# A nanobody against a Bacteroidota acylphosphatase

A valine on a strand beside a helix was the landmark of this site on a Bacteroidota acylphosphatase, offering a binder both a hydrophobic side chain and a backbone to pair with. All structures and binding outcomes here were computed, and none was measured.

Target: MKTIRIRVTGKVQGVFYRKTAKDRAIELGVTGWVRNEDDGSVTIEATGDPEQLINLVAWCADGPPRAIVEDVKVENIPFQDFPHFMSER

Starting nanobody: QVQLQESGGGLVQPGGSLRLSCAASGFTDSILIMRWYRQAPGEEREFVAFIIVSSGSTNYADSVKGRFTISRDNGKNTLYLQMNSLKPEDTAVYFCVAILWDSPASWGQGTQVTVSS

Here is the predicted structure of the unmutated complex.
């Protein structure tokens, strides 16, 4: 189990990115959270099995149908234990 | 940092084949996922295929399943896209993309594929 931070830029807010990211994370058995940032980007912090985390990153690069993803940045961060995957406001 | 250089594009008739290459250099150990995108004039970029570096797992857009194969030569840090049964709608600039640890994703400059009789 490890924790990563994913930063997604582009046309990624107002396109159901957070809802669909949550649905995908639950399918992968990944815990964490997703939120919209003030600069228009989306941030995800996720904890899970390394292969499942990479599958989540792969999804993030596409996003939901109306998203236009320009960049995805992935960082290792210190381990955090989350009770479930949350969509934050 | 990672630099990507695509090659192998060209003009081909419908039903033909091409093999695209993407050579990666620099901090290639930082690569998590390698992807192919394509973009036709006046359209948004379209996902084509990706490969997860650690497992070799692949995924394809429905529009190319069964016709295109993504692969990777670990010894040369080269990504490939074998494109068979090409159609006019496959005409686009094809981009290689690497998703990286601790850096923004890297993009190649693109290689043109034209499918025309």
């Amino acid at each position: 189990m490890k924790t990563i931070r994913i930063r997604v830029t582009g046309k990624v807010q107002g396109v159901f990115y957070r809802k669909t990211a949550k649905d995908r994370a639950i399918e992968l058995g990944v815990t964490g959270w997703v939120r919209n940032e003030d600069d228009g980007s989306v941030t995800i912090e996720a904890t899970g099995d390394p292969e499942q985390l990479i599958n989540l990153v792969a999804w993030c690069a596409d996003g939901p149908p109306r998203a236009i993803v320009e960049d995805v940045k992935v960082e290792n961060i210190p381990f955090q234990d989350f009770p479930h995957f949350m969509s934050e406001r | 940092q990672v630099q990507l250089q695509e090659s192998g594009g060209g003009l081909v008739q419908p039903g033909g084949s091409l093999r695209l290459s993407c050579a990666a250099s620099g901090f290639t150990d930082s690569i998590l996922i390698m992807r192919w995108y394509r973009q036709a004039p006046g359209e948004e970029r379209e996902f084509v295929a990706f490969i997860i570096v650690s497992s070799g797992s692949t995924n394809y857009a429905d529009s190319v399943k069964g016709r295109f194969t993504i692969s990777r030569d670990n010894g040369k840090n080269t990504l490939y896209l074998q494109m068979n049964s090409l159609k006019p709608e496959d005409t686009a600039v094809y981009f290689c993309v690497a998703i990286l640890w601790d850096s923004p994703a890297s993009w190649g400059q693109g290689t043109q594929v034209t499918v025309s009789s």

Numbering is sequential along each chain and follows no antibody scheme. At the start, the binder's L32 and W101 rested on that valine, the target's V74. Binder I33, F50 and I52 covered the helix around target I54 and A58, while binder R35 formed a salt bridge with target D62. Each step built on the best design so far, and substitutions always refer to the binder.

## Step 1: D102L

D102L was predicted to be strongly unfavorable. In CDR3, D102 had shared a backbone hydrogen bond with target V74 while sitting near the like-charged E75. Leucine removed that apparent repulsion, yet the variant could not be placed reliably on the target. The starting design was kept.

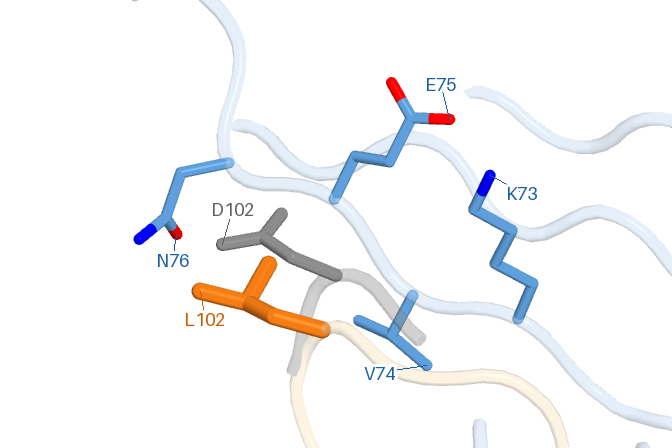
D102L beside target K73, V74, E75 and N76, with the old side chain gray, the new one orange and target residues blue. Here and below, any dashes link polar atoms that lie close in one sampled model; only those that persist from model to model count as bonds in the text.

## Step 2: L32A+S55G

The L32A+S55G variant was a worse predicted binder than the best design so far. In CDR1, alanine touched target I54 in place of leucine's contact with V74. In CDR2, glycine gave up serine's hydrogen bond to target E51. Binder W101 also gained target I54 and lost E75. Either shortened residue could have been responsible, and both were dropped.

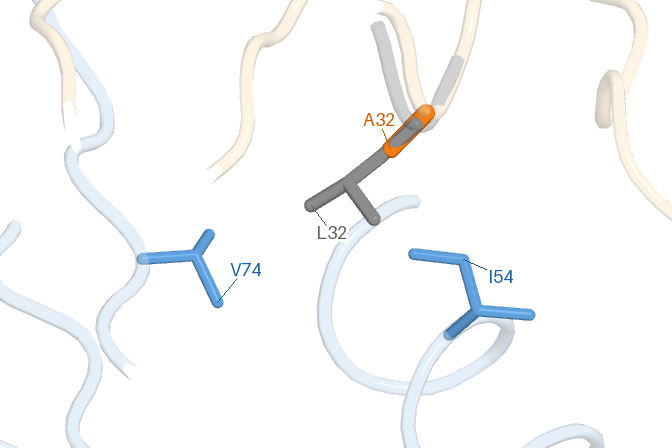
L32A with target I54 and V74.

## Step 3: L32F

L32F seemed to hurt predicted binding badly and was discarded. Phenylalanine retained leucine's contact with target V74 and added I54 and V57, but binder W101 lost its hold on target E75 and N76. The ring may have crowded the tryptophan, so that extra packing in one place cost packing next door.

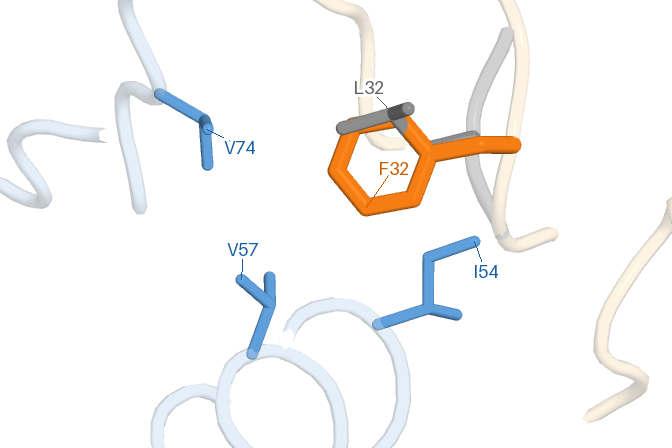
L32F with target I54, V57 and V74.

## Step 4: I33L+S57T

Predicted affinity for I33L+S57T went up. In CDR1, leucine kept isoleucine's contacts with target I54 and A58 but lost V57. In CDR2, serine had only grazed target E51, whereas threonine hydrogen-bonded to it, perhaps because its branch steadied the hydroxyl. This step alone could not divide the credit, and both substitutions were carried forward.

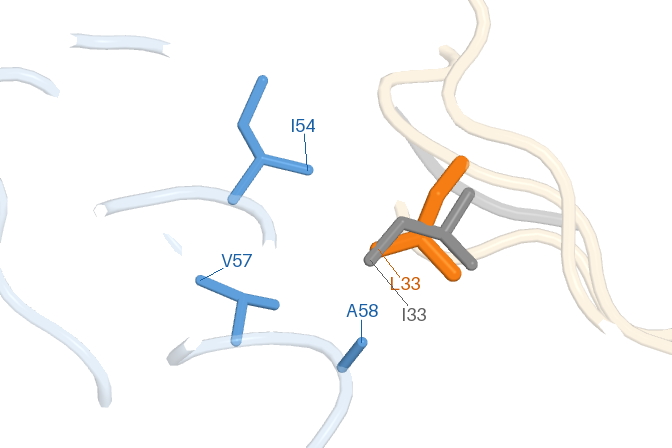
I33L with target I54, V57 and A58.

## Step 5: F50Y+P104A

In the model, F50Y+P104A left the binder on par with the best design so far. Tyrosine in CDR2 lay against target A58 as phenylalanine had, and alanine in CDR3 brushed target D71 as lightly as proline. Binder S55 lost its hydrogen bond to target E51, suggesting that this bond was dispensable here. Neither substitution was adopted.

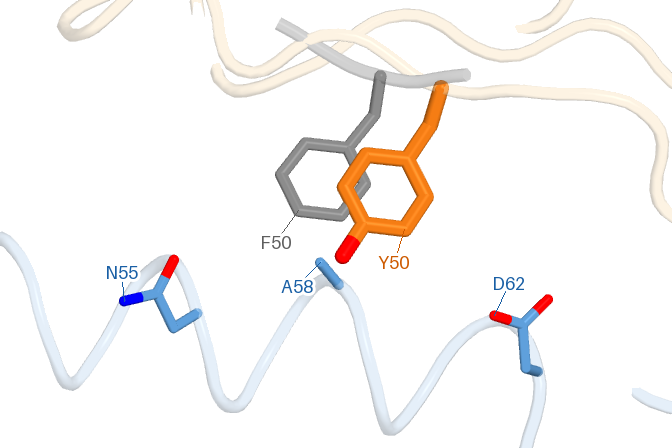
F50Y with target N55, A58 and D62.

## Step 6: F50H+L100F

Carrying F50H+L100F, the modelled complex appeared less stable than with the best design so far. The smaller, more polar histidine largely lost phenylalanine's packing on target A58. In CDR3, F100 reached target V74 no better than leucine had, and binder W101 lost target E75. Poorer cover of the helix was a plausible but unisolated cause. The pair was dropped.

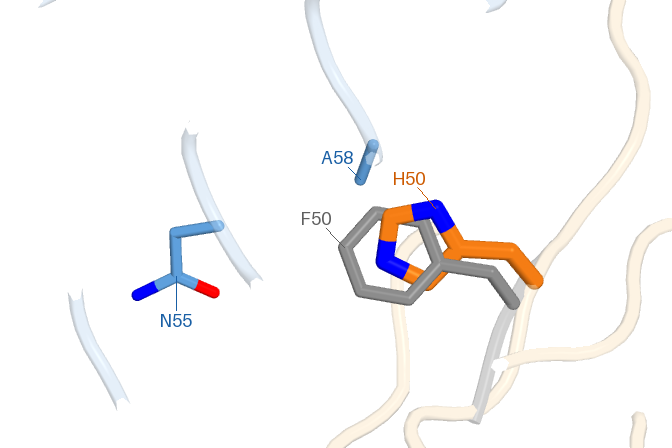
F50H with target N55 and A58.

## Step 7: I52L+S103F

I52L+S103F was computed to be unfavorable and was not kept. Leucine in CDR2 still sat against target I54, and phenylalanine in CDR3, like serine, only skimmed target V72 and K73. The added ring found no real packing, but the contacts did not explain the decline.

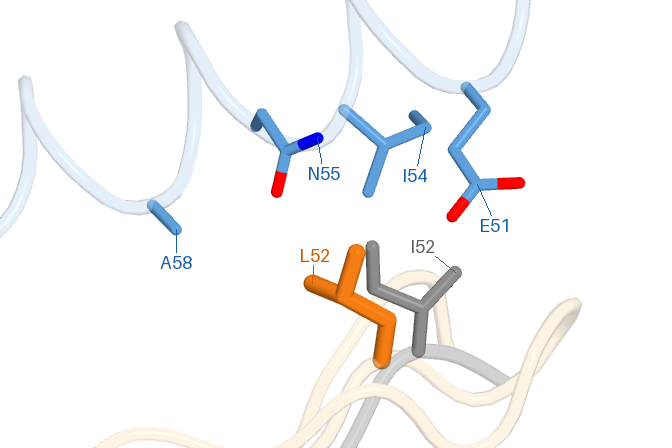
I52L with target E51, I54, N55 and A58.

## Step 8: D102S+P104K

The D102S+P104K variant was a far worse predicted binder than the best design so far. Previously, D102 had paired with the backbone of target V74, and P104 had grazed target D71. Lysine might have complemented that aspartate, but no dependable binding arrangement emerged. Losing D102, losing the rigid proline or both may have unsettled CDR3. Both substitutions were discarded.

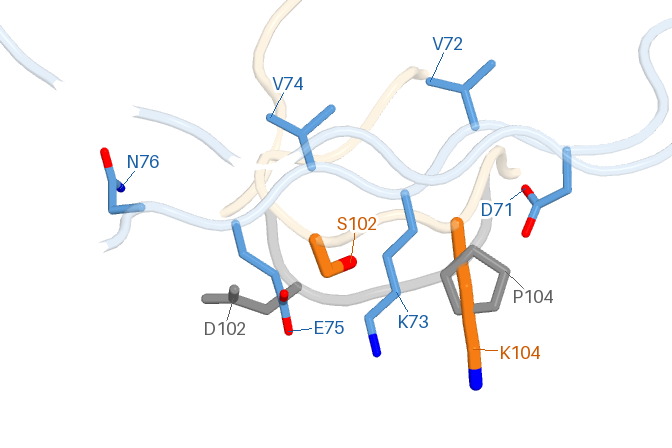
D102S+P104K laid onto the earlier design's pose, beside target D71 through N76.

## Step 9: S54R+S103Y

S54R+S103Y seemed to hurt predicted binding and was set aside. In CDR2, serine had lightly touched target I54; arginine leaned on target P50 and made no salt bridge with nearby E51. Y103 remained as marginal to target V72 and K73 as serine. Both pairs with an aromatic residue at 103 had now fared worse, although neither isolated it.

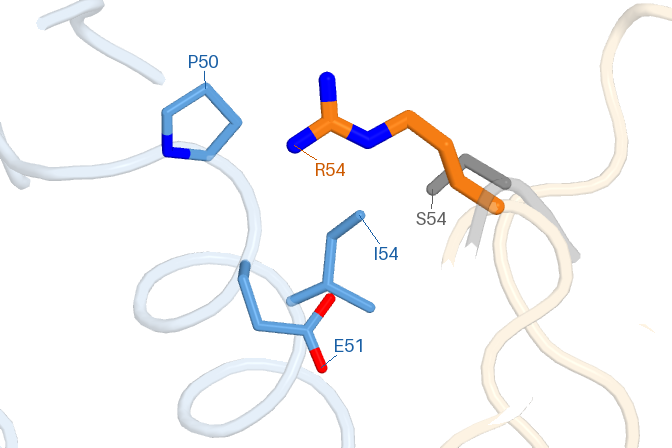
S54R with target P50, E51 and I54.

## Step 10: L100G+P104K

Predicted affinity for L100G+P104K fell sharply, and the pair was dropped. L100 and P104 had made only glancing contact with target V74 and D71, respectively, yet the variant had no trustworthy placement. Adding glycine while removing proline could have left CDR3 too flexible. P104K had also been present in step 8, but was never tested alone.

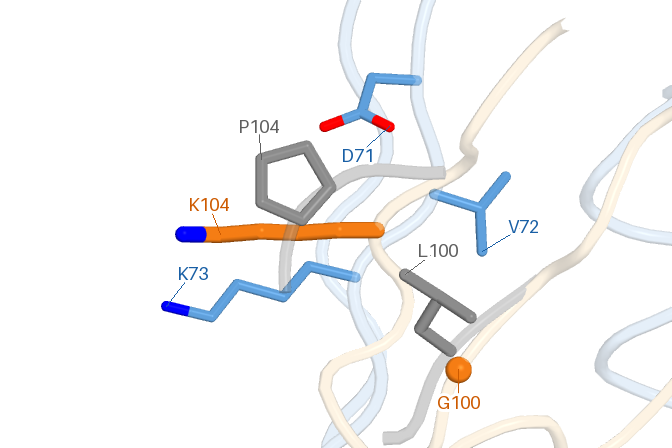
L100G+P104K laid onto the earlier design's pose, near target D71, V72 and K73.

## Step 11: I99T

In the model, I99T made the binder far inferior to the best design so far. This CDR3 isoleucine had loosely bordered target V57, A61, V72 and V74, whereas threonine settled against V72. Binder E44 gained target I68, but binder R35 lost its bonds to target A58 and D62, and binder Y37 lost a hydrogen bond to D62. A smaller, polar residue in this hydrophobic space apparently shifted the wider interface. I99 was retained.

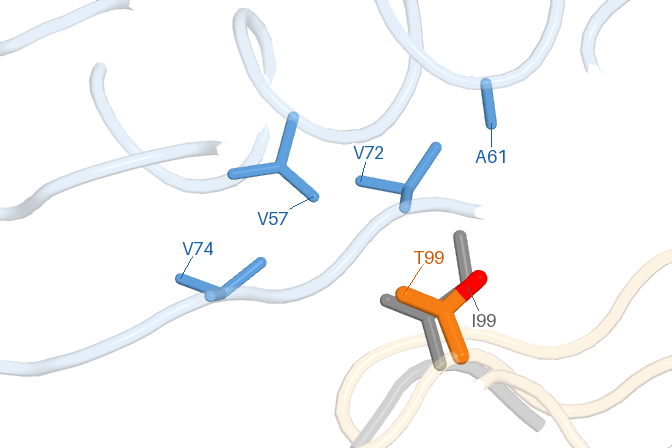
I99T with target V57, A61, V72 and V74.

## Step 12: A105L

Carrying A105L, the modelled complex appeared more stable than with the best design so far. Leucine preserved this CDR3 position's backbone hydrogen bond to target D71 and added side-chain packing against the same residue. Its longer reach probably covered surface that alanine had left open. A105L was carried forward alongside I33L+S57T.

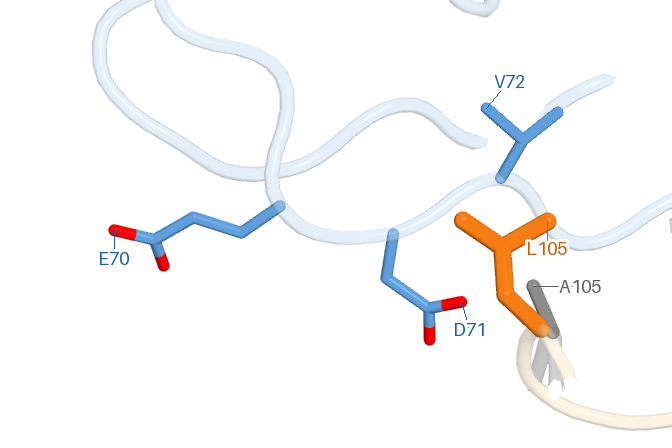
A105L with target E70, D71 and V72.

## Step 13: D102I

D102I was predicted to be strongly unfavorable, so aspartate stayed. Isoleucine preserved the backbone hydrogen bond with target V74 and removed the negative charge near target E75, leaving the contacts unable to explain the loss. Since leucine and the serine-containing pair had also done badly, aspartate may have helped to shape the loop.

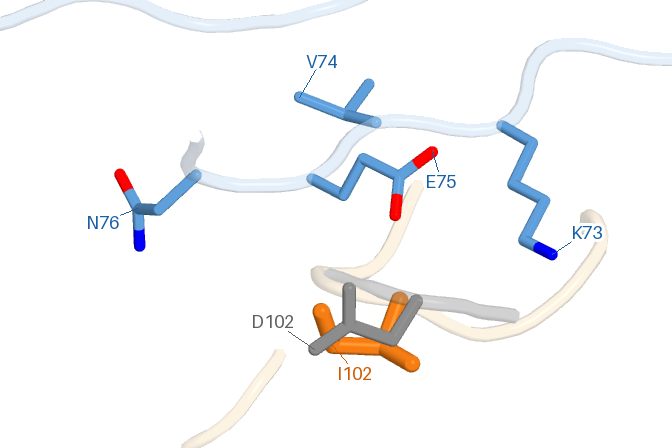
D102I with target K73, V74, E75 and N76.

## Step 14: L33I

The L33I variant was a better predicted binder than the best design so far, and the reversion was kept. By now leucine was packing only against target A58; isoleucine also reached I54 and V57. This apparently outweighed the loss of hydrogen bonds from binder Y37 to target D62 and from binder T57 to target E51. It also suggested that S57T had driven the gain in step 4, although A105L had since changed the background.

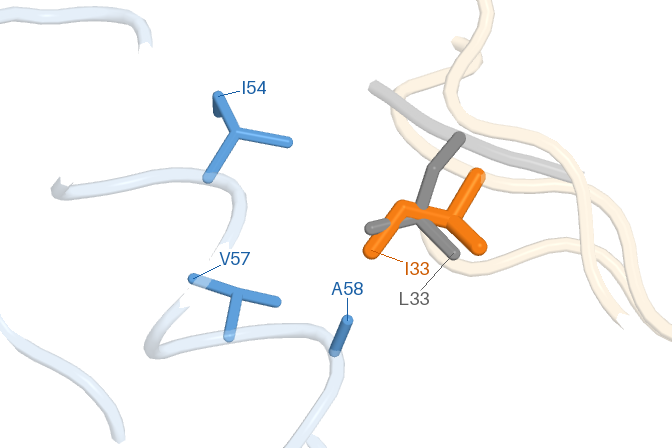
L33I with target I54, V57 and A58.

## Step 15: I33S

I33S seemed to hurt predicted binding severely and was discarded. Isoleucine had spanned target I54, V57 and A58, while serine made no lasting contact. A short, polar side chain presumably left this hydrophobic face of the helix uncovered.

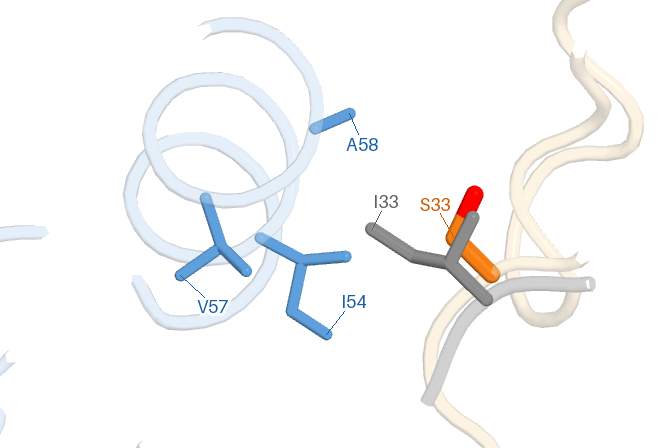
I33S with target I54, V57 and A58.

## Step 16: T28V

Predicted affinity for T28V stayed about the same, and it was not adopted. Neither threonine nor valine at this CDR1 position engaged the target consistently, so exchanging a hydroxyl for a methyl group probably had little to act on.

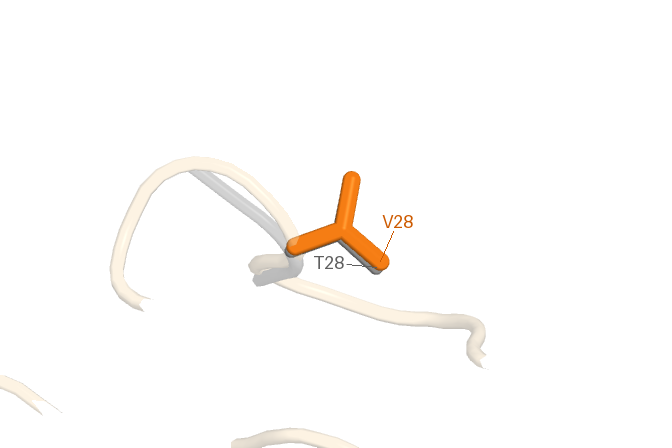
T28V, with no target residue close enough to be drawn.

## The final design

The best design overall came from step 14 and differed from the start by S57T+A105L. Its interface was modelled with confidence, and its predicted binding was far better than the starting design's.

Final nanobody: QVQLQESGGGLVQPGGSLRLSCAASGFTDSILIMRWYRQAPGEEREFVAFIIVSSGTTNYADSVKGRFTISRDNGKNTLYLQMNSLKPEDTAVYFCVAILWDSPLSWGQGTQVTVSS

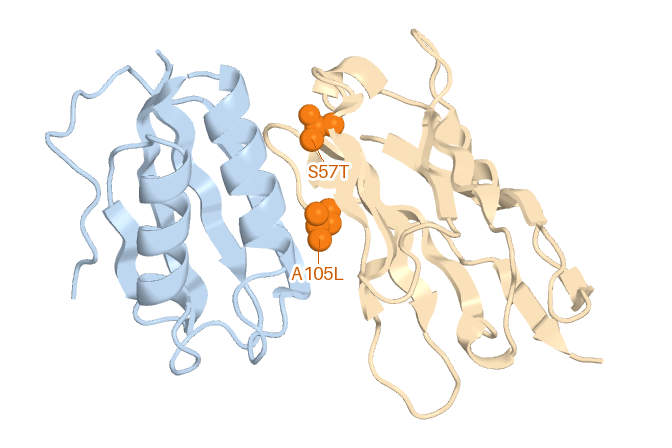
The final complex, with the target pale blue, the binder pale orange and the side chains that differ from the start as orange spheres.

## What this target wants from a binder

The predictions favored well-fitted hydrophobic cover of the helix and neighboring strand. At binder position 33, isoleucine did better than leucine and much better than serine against target I54, V57 and A58. Binder L32 bridged target I54 and V74, I52 met I54 and N55, and I99 lay against V57. Position 50 appeared to suit phenylalanine or tyrosine over target A58.

Along the strand, the favored design placed binder W101 across target I4, V74, E75 and N76. It anchored CDR3 through backbone hydrogen bonds from D102 to target V74 and from L105 to target D71, with that leucine adding packing. Salt bridges joined binder R35 to target D62 and binder R45 to target E70. Threonine at binder position 57 was probably helpful, although its bond to target E51 did not persist.

The predictions argued against phenylalanine at binder position 32, small polar residues at 33 or 99, and replacing D102 merely because it lay near another acid. H50, aromatics at 103 and K104 also appeared in poorer designs, but only with other substitutions, so the case against each was less certain.